# A nanobody against a halobacterial phosphatase-domain protein

The target was a tyrosine-specific protein phosphatase domain-containing protein from Halobacteria.

Target sequence: MKSEHQIINNLRIKQRHEMSKYRFGPAAPDENIVFGACRPGYPSDSPTSKMIDEWIEFMRERHIERVCCLLDEKIEHYDKLLNRYEQEFGAESICHAPITDHETISKPTLLETVLPFLREARTNSERAVVHCSAGIGRTGHVLALWLTHERGYNVKNAIEEVERKTCGKRNPCEVTDIEQLEWLSH

Starting nanobody, numbered sequentially along the chain: EVQLVESGGGLVKPGGSLRLSCAASGFTLEDYLMAWFRQAPGKEREFVSKIWTDGFTLYADSVKGRFTISRDNAKNSLYLQMNSLRAEDTAVYYCARKVLEDGRVRYIWGQGTLVTVSS

The two are predicted to dock like this:
């Protein structure tokens, strides 16, 4: 028979593991709507249906209702993935805003696609996860831009908050720089 | 068969309180994501609050700290406690059940109950 101490310790270990999984975390410590993550099955090139199911269940357990997918990769699992998102979350809850790997979001894509989607999520208190492949660069700079546009952060503080996540460091400056972020924040 | 019936609306002065109720029939309320929405005259229906099957809650920014969603599973009922009411809270309030049909998000709505906040 497990002791109460053992049961509590096992729960803490499980929670800690789940919090770091998929590089999942809010855009900033006080952010309650917009989250970041890696894609299902990362870093495997061929995620199985089970890996996708597990990612989706993890997101549901975190009360995620919307997915903003930044993938531009034209591979088989990519097409299957978007279809699964629509089936599991609803077509209206999915935003596909492809950004070429290691590149910065275009101003039109940011202002006309990504931010309107995330604002709708906030208006309806629907948690949204933003993901690319690794959840570091493309995801990182989009989260920083959410903070500058919608949460009153200046660019420097937005970068710092996005980089400080304990579940795995994001790096907005992997795909952009401060000058581009300043320009995109206007 | 599936029905949501709101009650508890009325006229209240700014700073006052009201408690809205939503009686559910034809389904078990605790098995679904339940929500409150409201619609002011001339405006689109807007989200107010929601409660997940596991009891997790979220609120629109405009009502945080003033409104509390809750449910009573034995009575199959959803509630919205509204405190510190303001004129801008005047609206028809709707109870809603979120459903996913054929890959589409849809809500099943009640008839609404009117809340008027006026001096």
């Amino acid at each position: 028979m497990k002791s109460e101490h053992q049961i509590i310790n096992n729960l803490r270990i499980k929670q800690r593991h789940e919090m770091s999984k998929y590089r999942f975390g809010p855009a900033a410590p006080d952010e309650n709507i917009v989250f970041g993550a890696c894609r299902p099955g990362y870093p495997s090139d061929s995620p199985t249906s089970k890996m996708i199911d597990e990612w989706i269940e993890f997101m549901r357990e975190r009360h995620i209702e919307r997915v903003c997918c930044l993938l531009d990769e034209k591979i088989e699992h990519y097409d299957k993935l978007l279809n699964r998102y629509e089936q599991e979350f609803g077509a209206e809850s999915i935003c596909h805003a492809p950004i070429t790997d290691h590149e910065t979001i275009s101003k039109p894509t940011l202002l006309e696609t990504v931010l309107p989607f995330l604002r709708e999520a906030r208006t309806n208190s629907e948690r949204a996860v933003v993901h690319c492949s690794a959840g570091i660069g493309r995801t990182g700079h989009v989260l920083a831009l959410w903070l500058t546009h919608e949460r009153g952060y200046n660019v420097k503080n937005a970068i710092e908050e996005v980089e400080r996540k304990t579940c795995g460091k994001r790096n907005p400056c992997e795909v952009t720089d401060i000058e581009q972020l300043e320009w995109l924040s206007h | 068969e599936v029905q949501l019936v709101e009650s508890g609306g009325g006229l209240v002065k700014p700073g006052g309180s009201l408690r809205l109720s939503c009686a559910a029939s034809g389904f078990t309320l605790e098995d679904y994501l339940m929500a409150w929405f409201r619609q002011a005259p001339g405006k689109e229906r807007e989200f107010v609050s929601k409660i997940w099957t596991d009891g997790f809650t979220l609120y629109a920014d405009s009502v945080k700290g003033r409104f509390t969603i809750s449910r009573d599973n034995a009575k199959n009922s959803l509630y919205l406690q509204m405190n510190s009411l303001r004129a801008e809270d005047t609206a028809v309030y709707y109870c809603a059940r979120k459903v996913l049909e054929d890959g589409r998000v849809r809500y099943i709505w009640g008839q609404g109950t009117l809340v008027t906040v006026s001096s």

All structures and outcomes described here were computed, and none was measured.

## Trial 1: D54L

Asp54, in the nanobody's CDR2, lay against the target's loop residue His63 and hydrogen-bonded to it. With D54L, predicted affinity fell far below that of the starting design, which was kept.

The variant could not be placed reliably on the target. Leucine's side chain cannot form hydrogen bonds, so losing the polar link to His63 was a plausible cause.

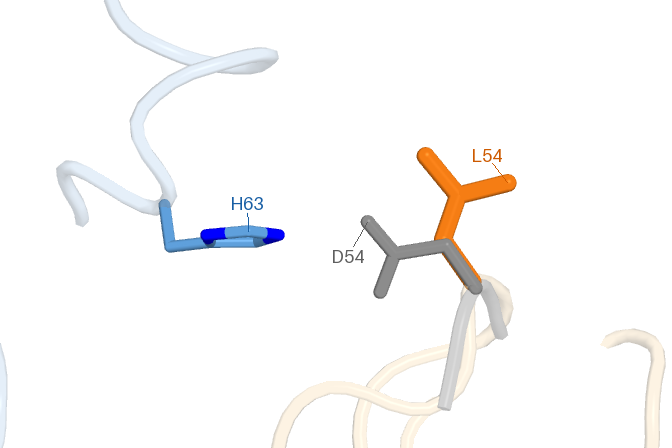
D54L beside target His63, overlaid on the earlier pose, with the old side chain gray, the new one orange and the target blue. In every panel, a dashed line is a polar contact in that particular model; some don't hold up in repeat predictions, and the text doesn't count them.

## Trial 2: W52Q/D54W

Both swaps fell in CDR2, where Trp52 rested on target His63 and Glu65 and Asp54 bonded to His63. The effect of W52Q/D54W on this binder was to lower predicted affinity sharply, and the pair was dropped.

No dependable binding mode emerged. Removing an aromatic face and replacing a small polar group with a bulky ring could each have done harm.

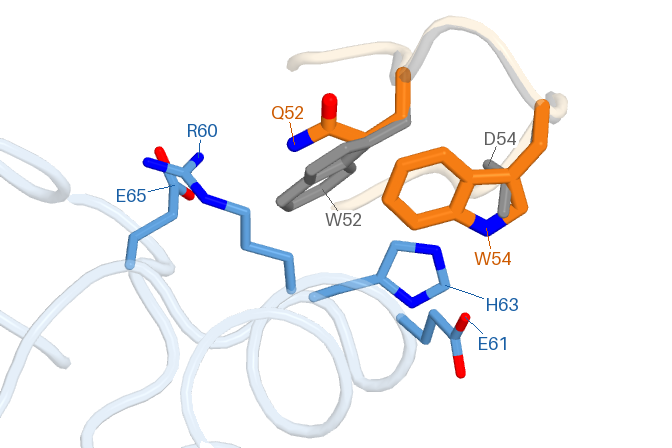
W52Q/D54W overlaid on the earlier pose, near target Arg60, Glu61, His63 and Glu65.

## Trial 3: D54N/Y59S

Asp54, the partner of target His63, was changed along with CDR2's Tyr59, whose backbone hydrogen-bonded to target Ser125. What D54N/Y59S did to predicted binding was weaken it greatly, so the starting design stood.

Again the complex was uncertain. Asparagine keeps aspartate's size without its charge, which hinted that His63 favored a carboxylate, although Y59S may have contributed.

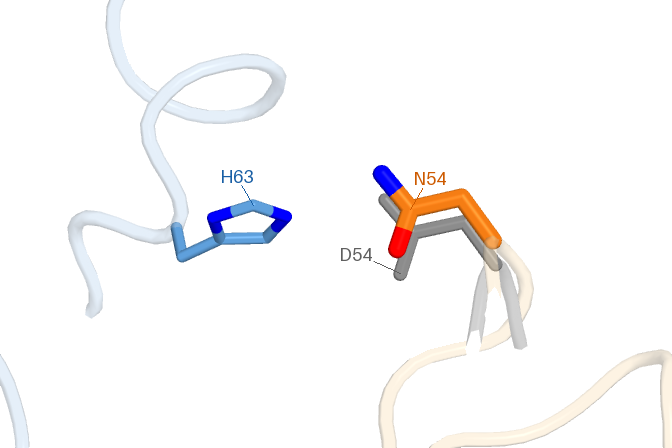
D54N beside target His63.

## Trial 4: L58M/D102G

Leu58 in CDR2 leaned on target Ser125, while Asp102 in CDR3 had no lasting contact with the target. With L58M/D102G, predicted affinity improved, and the variant became the best design so far.

Met58 reached target Arg127 as well as Ser125, and the binder's Arg104 now met target Glu92 in a salt bridge. Methionine's longer, flexible chain probably fitted the loop better, while removing Asp102 may have freed the nearby arginine. Neither swap could be credited alone.

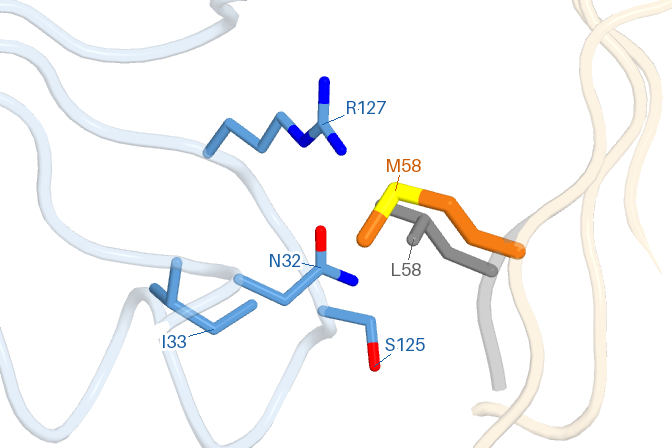
L58M among target Asn32, Ile33, Ser125 and Arg127.

## Trial 5: W52K/R104Y

The binder's Trp52 covered target His63 and Glu65, and its Arg104 paired with Glu92 on a target helix. For this binder, W52K/R104Y meant a steep drop in computed affinity, and neither swap was kept.

The model gave no trustworthy placement. Lysine lacks a flat ring to lay against histidine, and tyrosine cannot make a salt bridge, so either change might have been responsible.

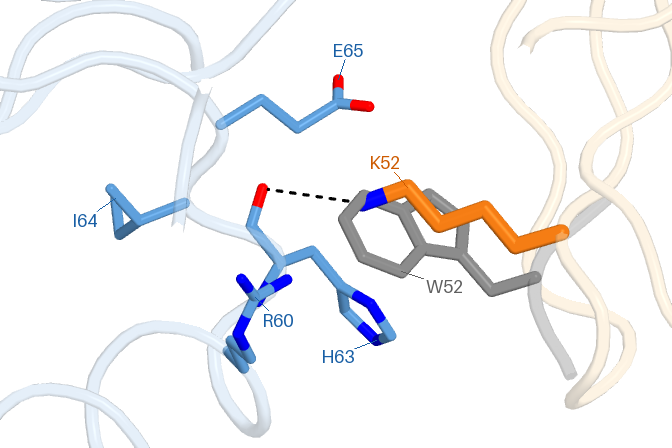
W52K near target Arg60, His63, Ile64 and Glu65.

## Trial 6: M58N

The binder's Met58 spanned target Ser125 and Arg127. What M58N did to modelled binding was weaken it severely, so methionine stayed.

Asn58 only grazed Ser125. The binder's Phe56 also lost target Arg127, and its Leu100 lost target Phe89. A short polar amide apparently could not supply the packing that leucine or methionine had provided.

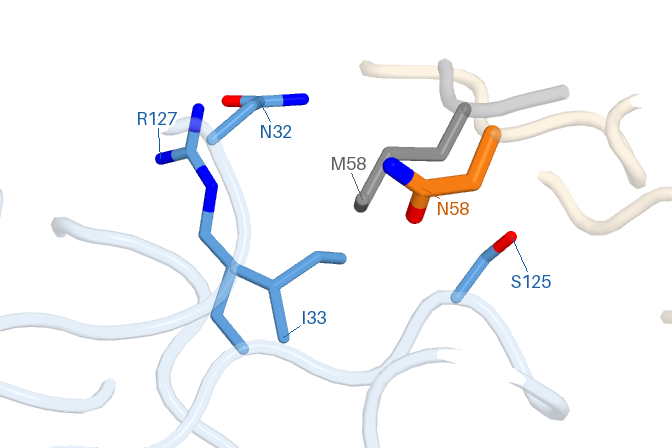
M58N among target Asn32, Ile33, Ser125 and Arg127.

## Trial 7: E30S/E101R

Neither Glu30 in CDR1 nor Glu101 in CDR3 touched the target consistently. With E30S/E101R, predicted affinity stayed about level with the best design so far, and the swaps were not adopted.

The new residues made no steady contact either. Even a considerable shift in charge seemed to matter little away from the contact surface.

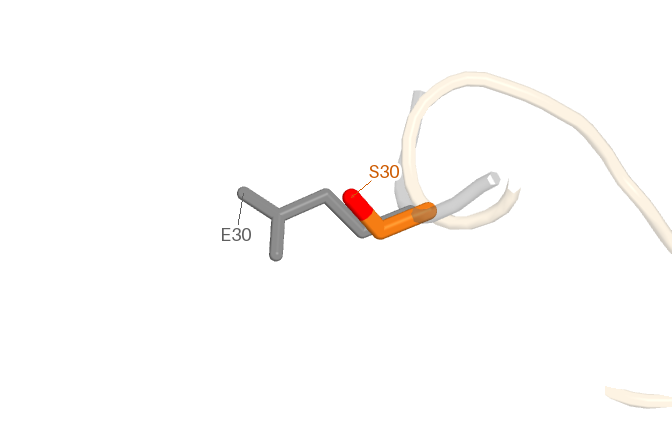
E30S, with no target residue close enough to be drawn.

## Trial 8: R104D

The binder's Arg104 lay against target Glu92 and formed a salt bridge with it. The effect of R104D was to lower predicted affinity drastically, and arginine was retained.

Asp104 put a negative charge close to Glu92, and the nanobody shifted on the target. Turning an attraction into a repulsion was the likely cause.

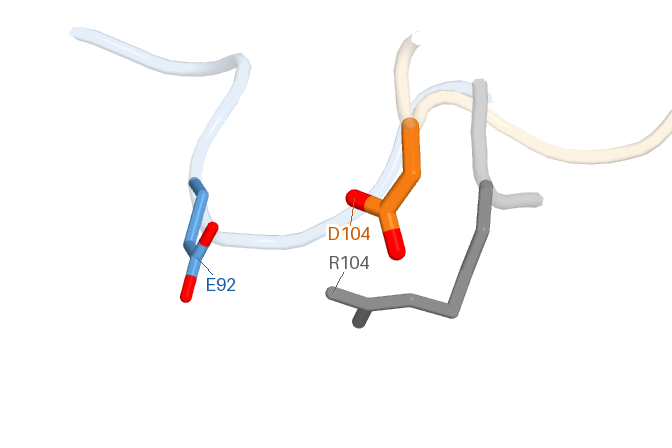
R104D beside target Glu92, with the old binder laid onto the new pose.

## Trial 9: F56L

Phe56 in CDR2 sat against His63 and Arg127, which belong to separate target loops. What F56L did to predicted binding was weaken it, and the swap was set aside.

Leu56 kept His63 but lost Arg127, and a new salt bridge between binder Lys98 and target Glu126 did not make up the difference. An aromatic ring can stack against both histidine and arginine, and leucine probably lacked the necessary reach and flatness.

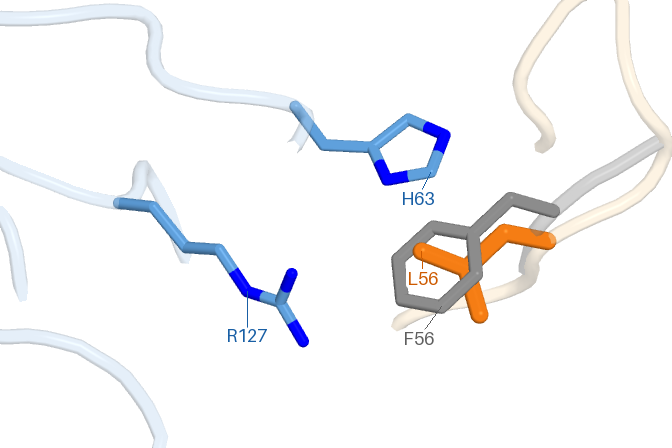
F56L with target His63 and Arg127.

## Trial 10: L100H/R104F

In CDR3, Leu100 rested on the target's helical Glu88 and Phe89, and Arg104 paired with target Glu92. With L100H/R104F, computed affinity diminished relative to the best design so far, which was kept.

His100 still touched Phe89 and hydrogen-bonded to the Glu88 backbone, but Phe104 merely brushed target Gly90 and Glu92. The lost salt bridge may have outweighed the new hydrogen bond, although the swaps were not tested separately.

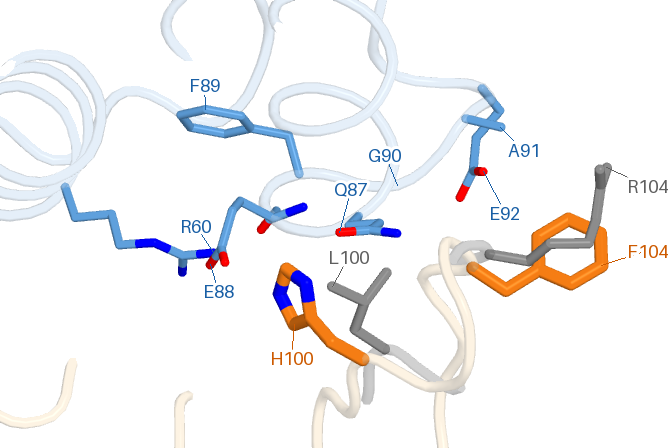
L100H/R104F near target Arg60 and the stretch from Gln87 to Glu92.

## Trial 11: Y59K

In the best design so far, Tyr59 made only glancing contact with target Ser125. For this binder, Y59K left predicted affinity essentially unchanged, and tyrosine stayed.

Lys59 touched Ser125 just as lightly, suggesting that this side chain contributed little. The binder's Leu100 lost its contact with target Phe89 at no evident cost.

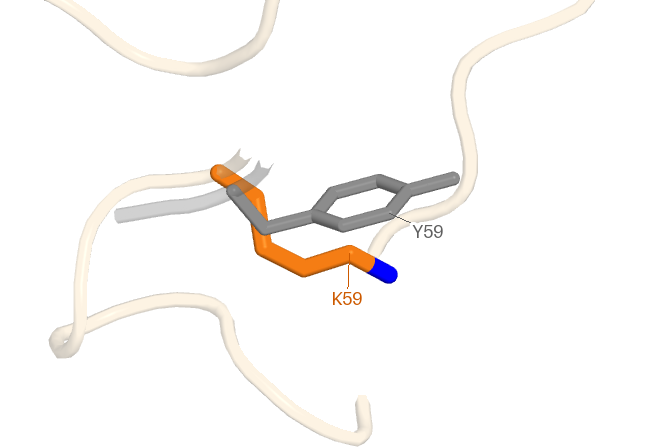
Y59K, with no target residue near enough to be shown.

## Trial 12: W52F/V105A

The binder's Trp52 lay over target His63 and Glu65, and the backbone of Val105 in CDR3 hydrogen-bonded to target Glu92. What W52F/V105A did to modelled binding was weaken it greatly, and the pair was discarded.

Phe52 touched only His63, while Ala105 lost the backbone bond and skimmed target Glu126. The binder's Leu100 left target Glu88 and Phe89, and Arg104 lost its salt bridge. CDR3 appeared to have slipped from its site, but this trial alone could not show which swap was responsible.

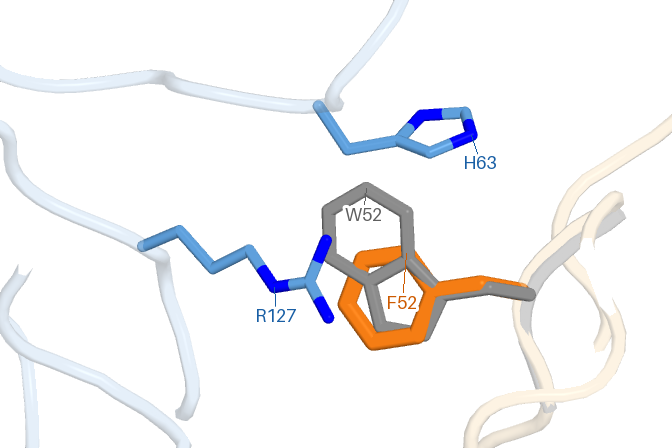
W52F near target His63 and Arg127, with the old binder laid onto the new pose.

## Trial 13: K50F/G103P

Lys50 in CDR2 formed a salt bridge with target Glu65 and a hydrogen bond to the backbone of target Ser125. Gly103 in CDR3 bonded backbone to backbone with target Ala91. With K50F/G103P, predicted affinity fell far below the best design so far, and both swaps were rejected.

No reliable complex was obtained. Phenylalanine cannot replace lysine's polar bonds, and proline restricts the backbone and lacks an amide hydrogen, so either could have removed an anchor.

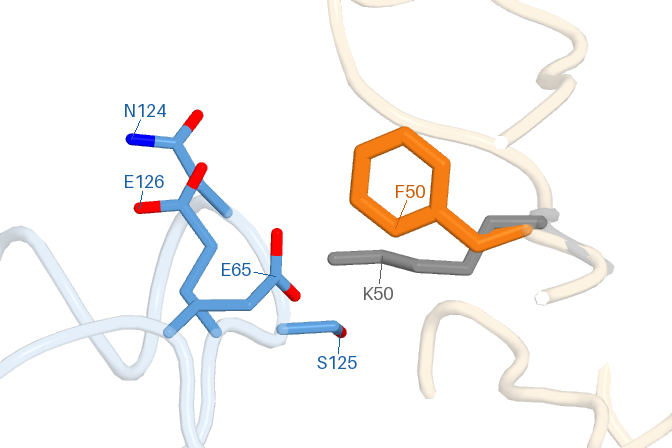
K50F overlaid on the earlier pose, near target Glu65, Asn124, Ser125 and Glu126.

## Trial 14: F56I

The binder's Phe56 bridged target His63 and Arg127. The effect of F56I was to lower expected affinity sharply, so phenylalanine remained.

Like leucine, isoleucine kept only His63, and this time the binder's Met58 lost Arg127 too. Both results pointed to a need for the ring. Isoleucine's branching close to the backbone may explain its larger penalty.

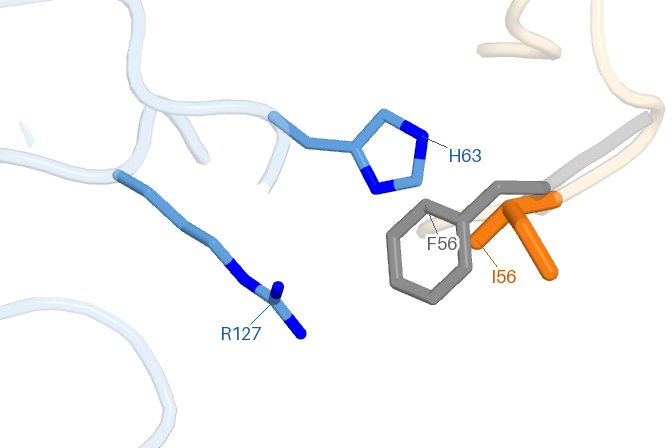
F56I with target His63 and Arg127.

## Trial 15: W52F

The binder's Trp52, which contacted target His63 and Glu65, was now changed alone. What W52F did to predicted binding was strengthen it, and the variant became the best design so far.

Phe52 touched the same residues, so the contacts did not explain the gain; the smaller ring may simply have fitted more easily. The result implicated V105A in the loss in trial 12, at least alongside Phe52. Although Val105 bonded through its backbone, its side chain may have helped hold CDR3 in shape.

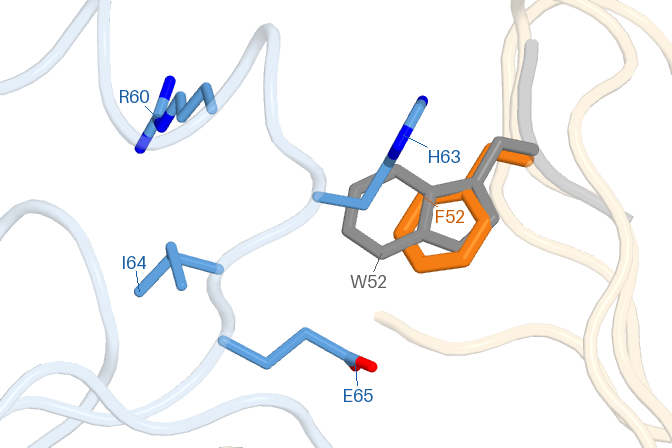
W52F near target Arg60, His63, Ile64 and Glu65.

## Trial 16: E101R/G103R

In CDR3, Glu101 had no stable target partner, whereas Gly103 made the backbone bond to target Ala91. For this binder, E101R/G103R brought a large fall in predicted affinity, and the pair was not carried forward.

The variant's position on the target was uncertain. Because E101R had been tolerated in trial 7, suspicion fell on Arg103, whose long, charged side chain may have been hard to accommodate so near the target backbone.

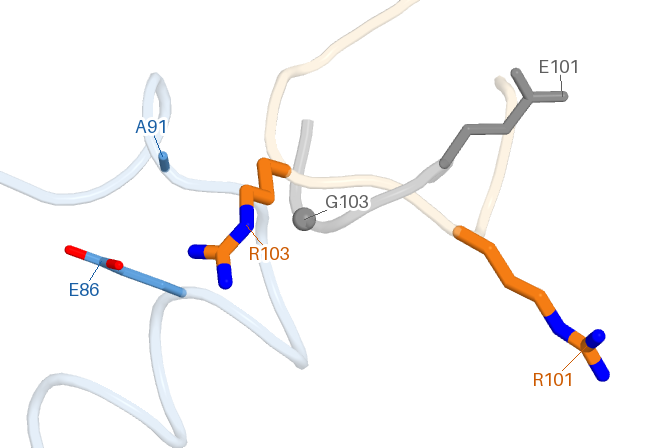
E101R/G103R overlaid on the earlier pose, near target Glu86 and Ala91.

## Trial 17: L100V/G103N

At this stage the binder's Leu100 touched only target Glu88, and Gly103 held its backbone bond to target Ala91. With L100V/G103N, predicted affinity improved, making this the best design so far.

Val100 nestled against target Glu88, Phe89 and Gly90. Asn103 preserved the Ala91 bond and added packing against target Glu86 and Gln87, while binder Lys98 gained a salt bridge to target Glu126. Compact valine may have let CDR3 settle closer as asparagine extended the contact surface, but their separate contributions were unknown.

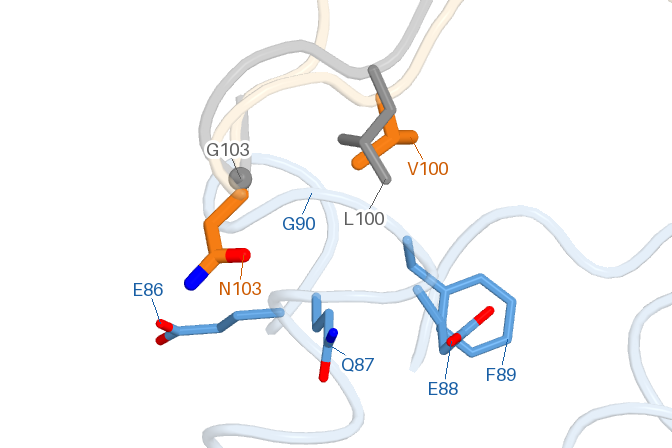
L100V/G103N along target Glu86, Gln87, Glu88, Phe89 and Gly90.

## Trial 18: K50Y/V100N

The binder's Lys50 linked target Glu65 with the backbones of Asn124 and Ser125, and its Val100 lay on target Glu88, Phe89 and Gly90. What K50Y/V100N did to computed binding was weaken it severely, and neither swap was kept.

No convincing placement was found. As in trial 13, an aromatic residue had displaced a well-paired positive charge, though making position 100 more polar could also have hurt.

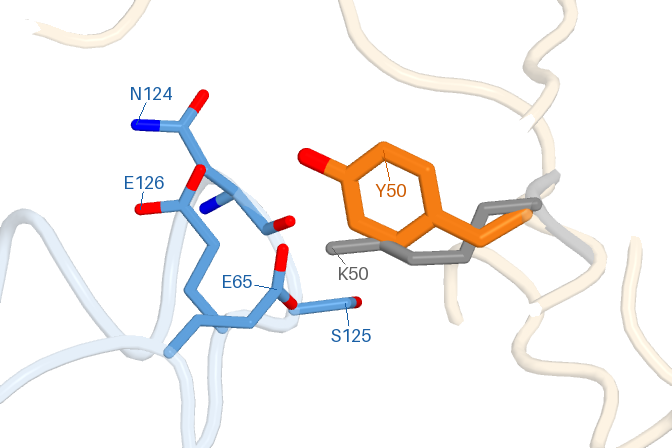
K50Y overlaid on the earlier pose, near target Glu65, Asn124, Ser125 and Glu126.

## The resulting design

The best design overall came from trial 17 and carried W52F/L58M/V100 in place of Leu100, together with D102G/G103N. Its predicted binding was far stronger than that of the starting nanobody, and its interface was modelled with confidence.

Final sequence: EVQLVESGGGLVKPGGSLRLSCAASGFTLEDYLMAWFRQAPGKEREFVSKIFTDGFTMYADSVKGRFTISRDNAKNSLYLQMNSLRAEDTAVYYCARKVVEGNRVRYIWGQGTLVTVSS

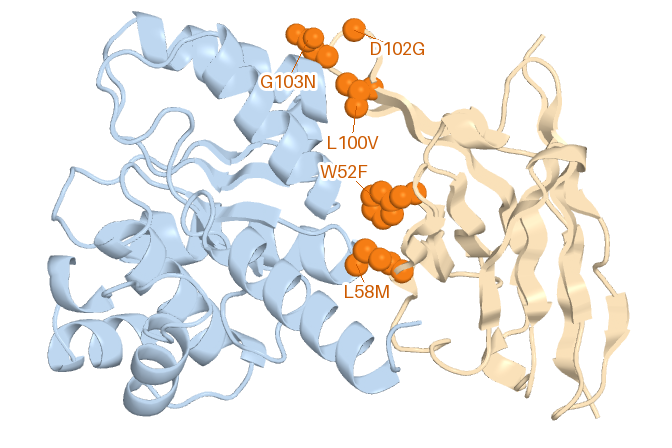
The whole final complex, with the target pale blue, the binder pale orange and the side chains that differ from the start as orange spheres.

## What this target wants from a binder

At the target's loops, the predictions favored aromatic faces flanked by polar anchors. Binder position 52 did best with phenylalanine over target His63 and Glu65, position 56 with phenylalanine against His63 and Arg127, and position 58 with a long nonpolar chain along Ser125 and Arg127. The best models kept binder Asp54 bonded to His63 and binder Lys50 paired with Glu65, although Lys50 was never changed alone. The binder's Lys98, paired with target Glu65 and Glu126, and framework Phe47, against target Asn124 and Ser125, were not varied.

Along the target's largely helical stretch from Glu86 to Glu92, the predictions favored a close-fitting CDR3. This combined compact Val100, flexible Gly102 and modestly sized Asn103 with a positive charge at 104 facing Glu92 and valine at 105. The backbone bonds from binder positions 103 and 105 to target Ala91 and Glu92 appeared worth preserving.

The predictions argued against leucine at binder position 54, branched aliphatic residues at 56, a short polar residue at 58 and a negative charge at 104. Paired swaps also cast doubt on aromatics at 50 or 104, nonaromatic residues at 52, proline or arginine at 103, and alanine at 105. The swaps at 30, 59 and 101 offered no predicted gain.